The target was transcription factor MBF1 from Pleistophoridae, with the sequence: MSDQDTKPLIIKKYVKKSVKQEEEVSRLVKLDVKGTKIMVHARENMKMTQKDLAGKINKPVSVVRDIEKGEEVERSVVEMVEKTLGVKVLGGK

The starting binder was a nanobody, numbered sequentially along its chain: QVQLQESGGGLVQAGGSLRLSCAASGSDLSIGIVTWYRQAPGKQREWVATMNSNGNTAYASSVEGRFTLSRDNAKNTVYLQMNSLKPEDTAVYYCNLFLDLDNYWGQGTQVTVSS

The predicted pose of the binder on its target:
Amino acid sequence: MSDQDTKPLIIKKYVKKSVKQEEEVSRLVKLDVKGTKIMVHARENMKMTQKDLAGKINKPVSVVRDIEKGEEVERSVVEMVEKTLGVKVLGGK
Amino acid sequence: QVQLQESGGGLVQAGGSLRLSCAASGSDLSIGIVTWYRQAPGKQREWVATMNSNGNTAYASSVEGRFTLSRDNAKNTVYLQMNSLKPEDTAVYYCNLFLDLDNYWGQGTQVTVSS
């Protein structure tokens, strides 16, 4: 009845590796053609210039210009635009 | 097929009120952008008010504070409440729906404000 040798010697310390690179990539988005047209239409219907919209979301005008050109941008900035204009511009197409 | 029908226009004295309706069939107004325009004789069509798909509204400066947009989703209808009407508000009022990158127009309803 002497079988007390049950201690595992294997300890895995690498289980907690985070995938920060995937998180950072998922934070960048770009509008497709439909999304850019919806954004421009909503902004222009409200009689806002790109500068006006940039001011409402507290960003440089270049940020709004880049979004409307379909450039990559932080998802949080697109969400600010969506809230300000009252439209959805991100779509999985 | 998407169709828009405006109604509620008419003749009213200055200071009076009217409520215009834009009823849709063939599509849900709440998923698009609904805009009222107006056109007086001899003038270009001008923007009046917009309701975005989430229900946010914007108004031309000439009507802000006097005109109010609302929506009844069960009736698939957007309303334009027009108060404190002035003779310069006299025009044909058009409803537009922007949906799926297309524009749909109603036939218009005449509003005439007498002094």
């Amino acid at each position: 009845m002497s079988d007390q040798d049950t201690k595992p010697l294997i300890i895995k310390k690498y289980v907690k590796k985070s995938v920060k690179q995937e998180e950072e990539v998922s934070r960048l988005v770009k509008l497709d053609v439909k999304g850019t047209k919806i954004m421009v239409h909503a902004r222009e219907n409200m009689k806002m210039t790109q500068k006006d919209l940039a001011g409402k979301i507290n960003k440089p005008v270049s940020v709004v210009r880049d979004i409307e050109k379909g450039e990559e941008v932080e998802r949080s900035v697109v969400e600010m635009v969506e809230k300000t204009l009252g439209v959805k511009v991100l779509g999985g197409k | 097929q998407v169709q828009l029908q405006e109604s509620g226009g008419g003749l009213v004295q200055a200071g009076g009120s009217l409520r215009l309706s834009c009823a849709a069939s063939g599509s849900d107004l709440s998923i698009g952008i609904v805009t009222w325009y107006r056109q007086a004789p001899g003038k270009q069509r001008e923007w009046v008010a917009t309701m975005n798909s989430n229900g946010n509204t914007a108004y031309a400066s000439s009507v802000e504070g006097r005109f109010t947009l609302s929506r009844d989703n069960a009736k698939n209808t957007v309303y334009l409440q027009m108060n404190s009407l002035k003779p310069e508000d006299t025009a044909v009022y058009y409803c537009n729906l922007f949906l799926d990158l297309d524009n749909y127009w109603g036939q218009g309803t005449q509003v005439t404000v007498s002094s």

All structures and binding changes reported here were predicted by computation, and none was measured.

In silico, the S53A substitution left affinity for the target about the same. In CDR2 of the binder, S53 had hydrogen-bonded to the backbone of target loop residue G86, which alanine only grazed. That bond apparently contributed little, and the starting design remained the current lead.

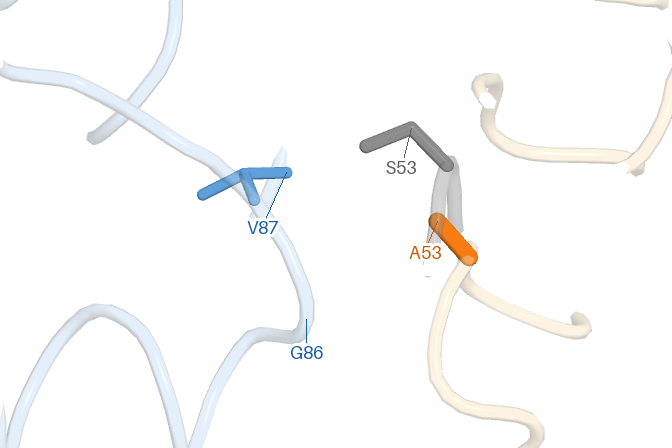
S53A near target G86 and V87, with the old side chain in gray, the new one in orange and target residues in blue. Throughout, dashed lines are the polar contacts of just the one model drawn; the discussion ignores those that don't recur across predictions.

For the L101G mutant, the predicted verdict was a roughly equivalent binder, and it was not retained. The CDR3 leucine had rested against K34, K37 and I38 on a target helix, whereas glycine scarcely reached I38. Binder F98 gained packing against I38, which may have offset the loss.

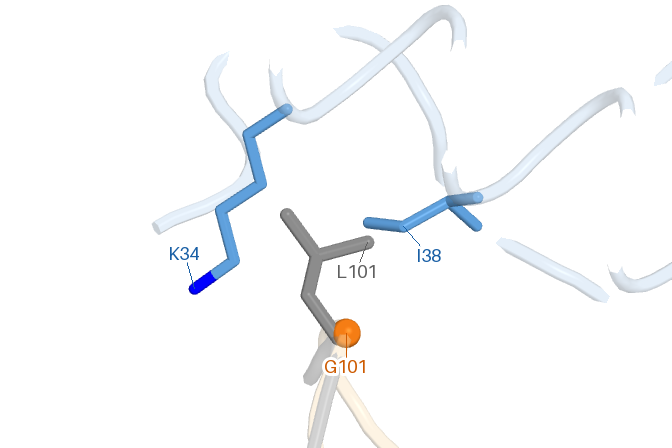
L101G with target K34 and I38, the old binder superimposed on the new pose.

Introducing N52Y and D100L together greatly decreased predicted affinity. In CDR2, N52 had hydrogen-bonded to the backbone of target L85 and packed against L85 and G86, while D100 in CDR3 had formed a salt bridge with target K34. The mutant could not be placed reliably on the target. Crowding by tyrosine and loss of the charge pair were both plausible causes, but could not be separated.

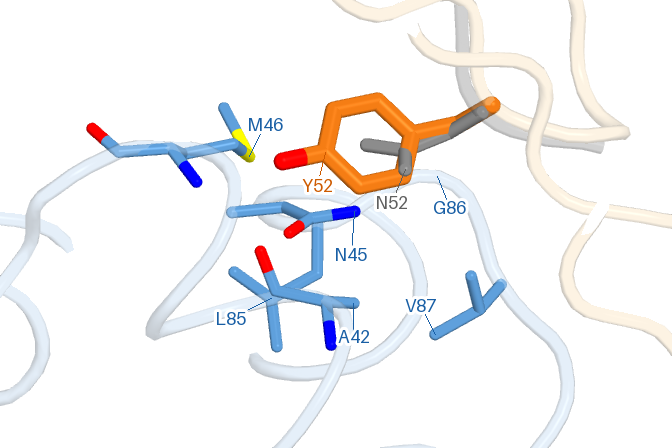
N52Y, overlaid on the earlier pose, with target A42, N45, M46 and L85 to V87.

The L101K mutant was expected to bind far less avidly than the current lead, and it yielded no dependable complex. The substitution put a positive charge where leucine had lain against target K34, K37 and I38. Since glycine had been tolerated, repulsion from the two target lysines was a likelier cause than lost leucine packing.

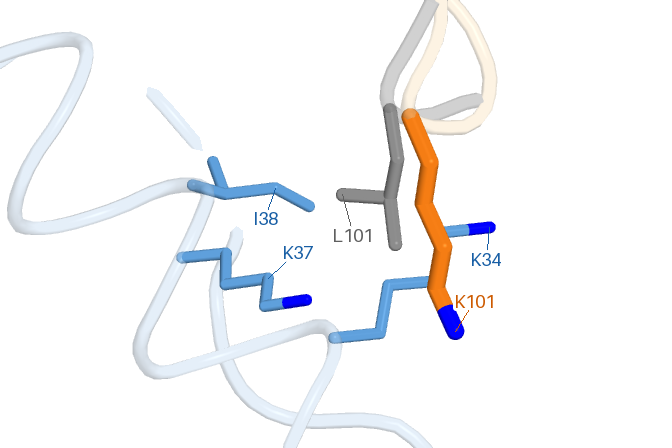
L101K, overlaid on the earlier pose, with target K34, K37 and I38.

Owing to N56S in CDR2, the modelled complex weakened. N56 had made only glancing contact with target helix residues K83 and T84, and the mutant's binding position was uncertain. These sparse contacts did not explain the decline.

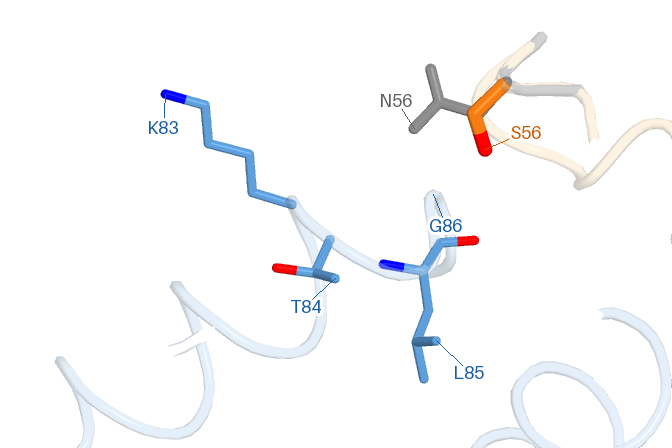
N56S, overlaid on the earlier pose, with target K83 to G86.

Following I33L in CDR1, predicted affinity increased relative to the current lead. Isoleucine had packed against target A42 and V87. Leucine kept A42 but exchanged the loop residue V87 for N45, about one helical turn from A42. The two side chains are equal in size and both hydrophobic, so moving the branch point outward probably improved the fit to the helix. This mutant became the current lead.

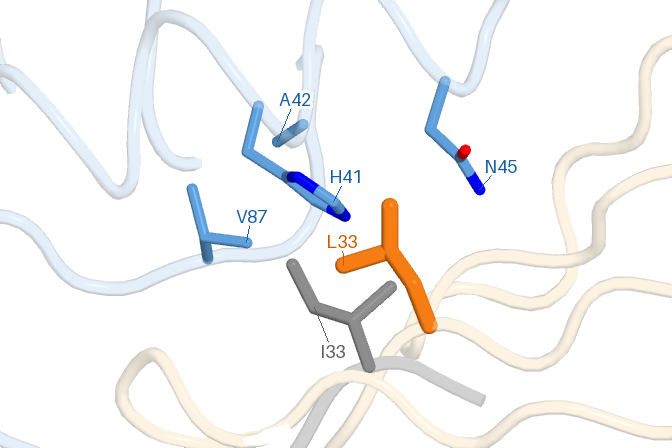
I33L with target H41, A42, N45 and V87.

In silico, F98Y in CDR3 lowered affinity sharply. The ring still lay against target H41, but binder L33 shifted from target N45 back to V87. The added hydroxyl may have been hard to accommodate, since burying a polar group without a partner is costly, although the contacts alone did not account for so large a loss.

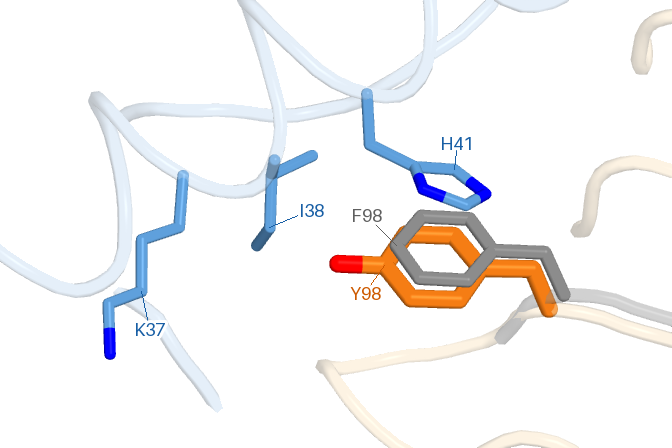
F98Y with target K37, I38 and H41.

For the mutant combining N56Y and L101F, the computed verdict was a severely impaired binder. N56 had lightly brushed target M46 and T84, and L101 had packed against target K34, K37 and I38. With aromatic rings at both positions, no reliable binding mode emerged. Either ring might have been too bulky, but neither was tested alone.

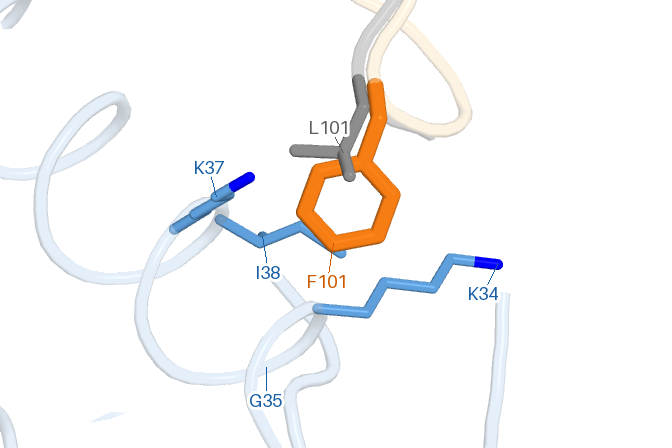
L101F, overlaid on the earlier pose, with target K34, G35, K37 and I38.

Introducing D100G into the binder decreased its predicted affinity. The salt bridge to target K34 gave way to marginal contact with K34 and I38. Binder F98 gained packing against target I38, and binder L33 traded target N45 for V87. The result suggested that a negative charge was useful beside this lysine-rich stretch, though glycine may also have loosened CDR3.

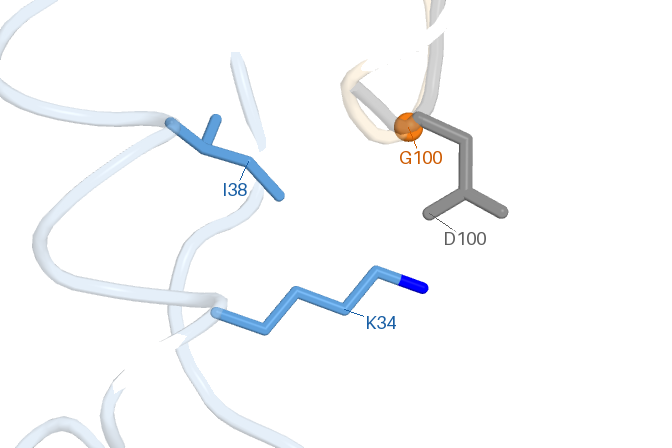
D100G with target K34 and I38.

The mutant carrying N54V and A58V, both in CDR2, was predicted to bind more avidly than the current lead. N54 lost its hydrogen bond to the backbone of target K83, and valine only skimmed K83, T84 and G86. At position 58, valine kept alanine's contact with target M46 and extended it to K47. Binder N52 moved its packing from target L85 to M46, and binder T35 lost a hydrogen bond to target N45. Better coverage of the methionine and the nonpolar part of K47 was a plausible source of the gain, but neither substitution was isolated. Both were carried forward with I33L.

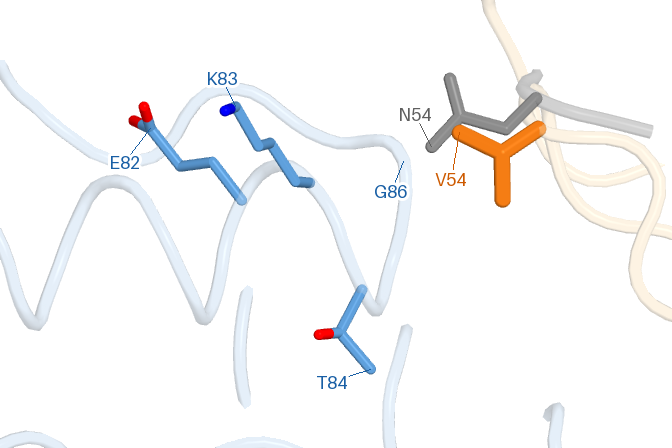
N54V with target E82, K83, T84 and G86.

With V58F, the complex was predicted to weaken. Phenylalanine retained target M46 but lost K47. Elsewhere in the binder, T50 lost its hydrogen bond to the target N45 backbone and N52 its packing against M46, while L33 gained target M46 and V87 and T35 regained its bond to N45. The ring seemed too large to fit without rearranging its neighbors.

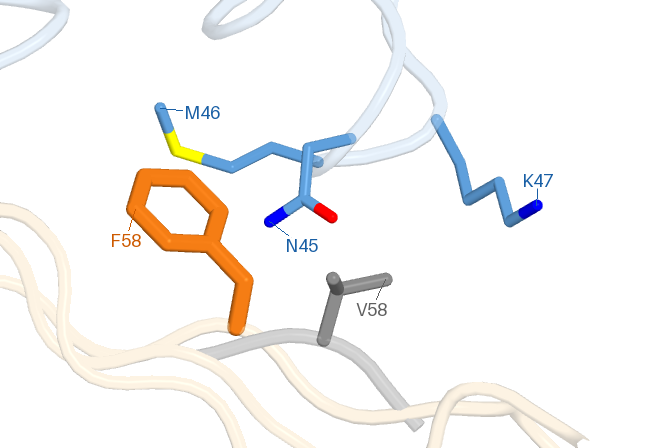
V58F with target N45, M46 and K47.

Computed affinity following S53D fell far below that of the current lead. Serine had packed against target G86 and hydrogen-bonded to its backbone. Aspartate kept the packing and bonded to G86 through its own backbone, while binder L33 gained target V87 and binder N52 gained target L85 and G86. The contacts therefore did not explain the loss. One possibility was the cost of holding a carboxylate against the target loop with no salt bridge to compensate.

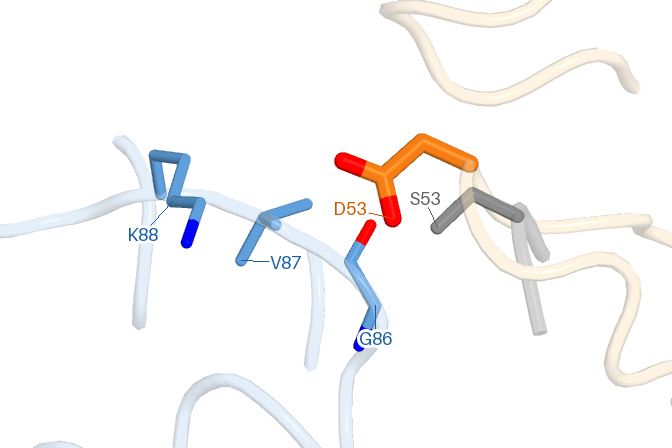
S53D with target G86, V87 and K88.

In silico, T50N in CDR2 lowered affinity substantially. Threonine had hydrogen-bonded to the backbone of target N45 and packed against M46, whereas asparagine hardly engaged either. Its longer, polar side chain may have fitted poorly here, giving up contact with water without finding a new partner.

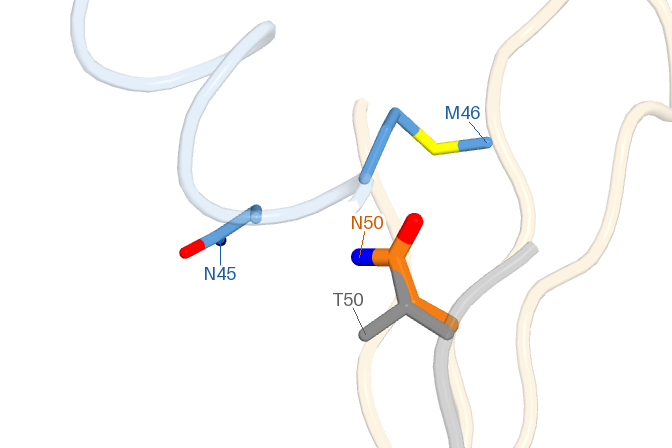
T50N with target N45 and M46.

The mutant pairing S53N with D100E was predicted to be a much poorer binder. N53 preserved the hydrogen bond and packing with target G86, E100 preserved the salt bridge with target K34, and binder N52 gained packing against target L85 and G86. No lost contact accounted for the result. Both side chains had grown, so strain was possible, but it could not be assigned to either position.

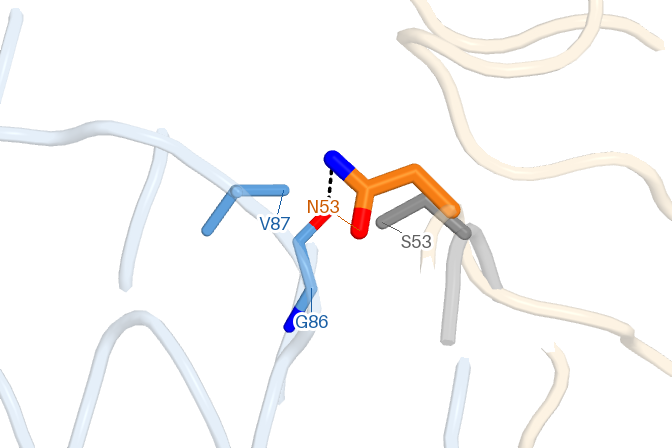
S53N with target G86 and V87.

Introducing V58Y greatly decreased the binder's modelled affinity. Like phenylalanine, tyrosine kept target M46 but lost K47, and the bond from binder T50 to the target N45 backbone disappeared. Binder L33 again gained target M46 and V87, and binder T35 bonded to N45. The two aromatic mutants together suggested that this site suited a compact side chain, with the hydroxyl perhaps adding a further penalty.

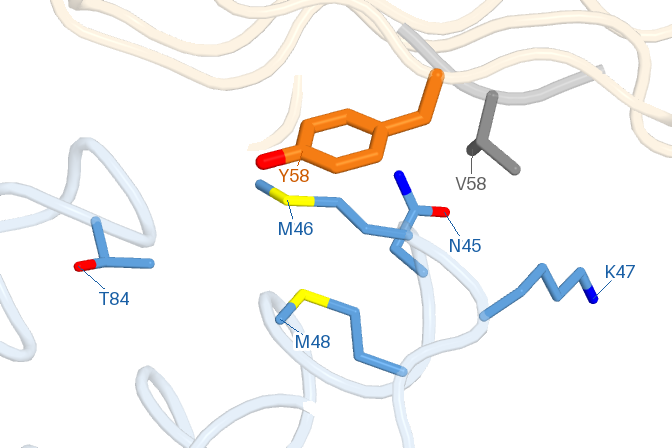
V58Y with target N45 to M48 and T84.

The V54Q mutant was expected to bind about as well as the current lead. Valine had only skimmed target K83, T84 and G86, and glutamine made similarly faint contact with K83 and G86. Tolerance of both a hydrophobic and a polar side chain implied a peripheral position, and hinted that A58V had mattered more in the earlier pair. V54 was kept.

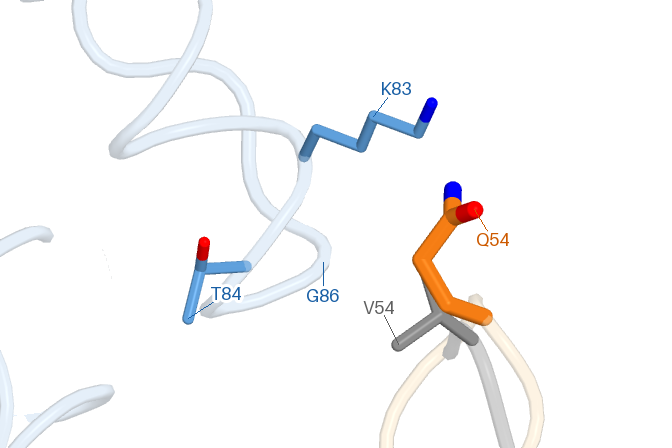
V54Q with target K83, T84 and G86.

With F98A, the modelled complex stayed about as stable as before. Alanine gave up most of the ring's contact with target H41, but binder D100 gained packing against target I38 and a backbone hydrogen bond to H41. Binder L33 moved from target A42 to M46, while binder T50 lost its bond to target N45 and binder S53 its packing against target G86. These changes apparently balanced, so removing the ring was better tolerated than adding a hydroxyl to it. The current lead retained F98.

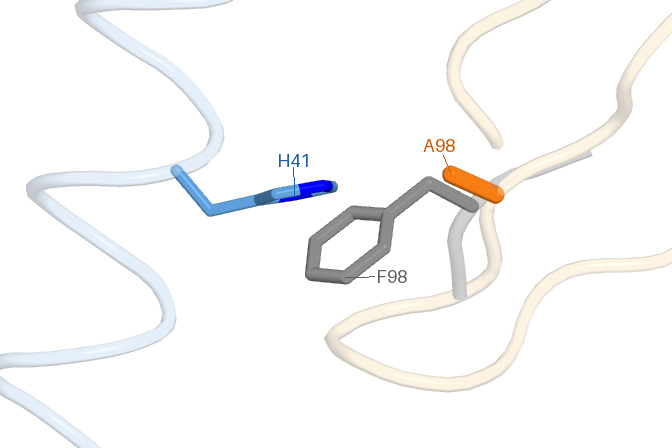
F98A with target H41.

Following N52Q, predicted affinity dropped steeply relative to the current lead. Asparagine had packed against target M46 and hydrogen-bonded to the backbone of target L85, and the mutant had no trustworthy bound arrangement. Glutamine carries the same amide one methylene farther out, which pointed to a tight limit on length, consistent with the earlier mutant containing N52Y.

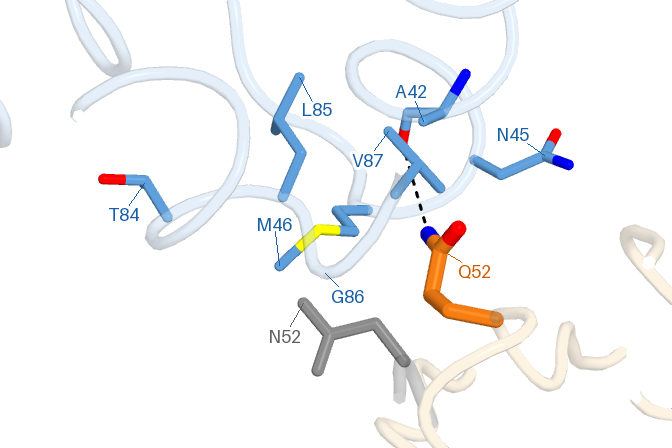
N52Q, overlaid on the earlier pose, with target A42, N45, M46 and T84 to V87.

In silico, T50A raised affinity for the target. Alanine gave up threonine's hydrogen bond to the target N45 backbone and its packing against M46, leaving only slight contact with each. However, binder T35 in CDR1 regained its hydrogen bond to N45, framework residue W47 gained one to the N45 backbone, and binder L33 moved from target A42 to M46. Asparagine had lost the same direct contacts without these gains, so the small side chain probably let its neighbors settle around N45. This mutant became the current lead.

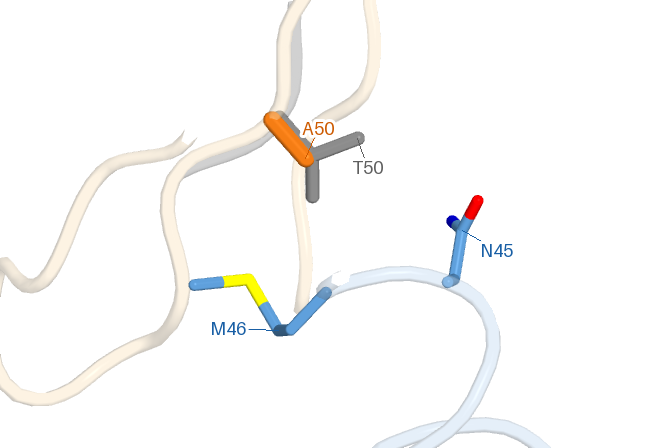
T50A with target N45 and M46.

The best design overall carried I33L, T50A, N54V and A58V. Its interface was modelled with confidence, and it was predicted to bind far better than the starting nanobody. Its sequence was: QVQLQESGGGLVQAGGSLRLSCAASGSDLSIGLVTWYRQAPGKQREWVAAMNSVGNTVYASSVEGRFTLSRDNAKNTVYLQMNSLKPEDTAVYYCNLFLDLDNYWGQGTQVTVSS

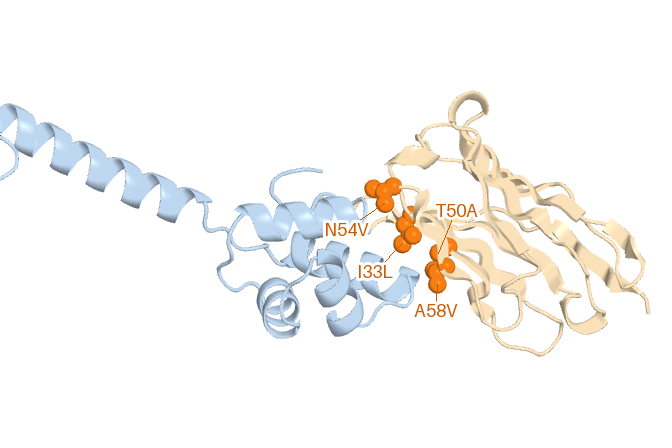
The final complex, with the target in pale blue, the binder in pale orange and side chains that differ from the start as orange spheres.

Overall, the predictions favored a close fit around target N45, M46 and K47. In the final binder, L33 packed against N45 and M46, T35 and W47 hydrogen-bonded to N45, and W47 also lay against K47. Position 50 did best with a small alanine, and position 58 with a compact, hydrophobic valine spanning M46 and K47. The models also favored keeping N52 against target M46, a small neutral serine or alanine at position 53 beside target G86, and asparagine at position 56. In CDR3, they favored the acidic D100 opposite target K34. Binder F98 and L101 covered the target helix from K34 to H41, although each could be trimmed individually at little predicted cost, and position 54 accepted valine or glutamine.

The predictions argued against a positive charge at binder position 101, a negative charge at 53, removal of the acid at 100, aromatic rings at 58, tyrosine at 98, asparagine at 50 and a longer side chain at 52. Added bulk was usually disfavored, whereas an individual hydrogen bond could sometimes be given up, particularly when neighboring residues formed new contacts.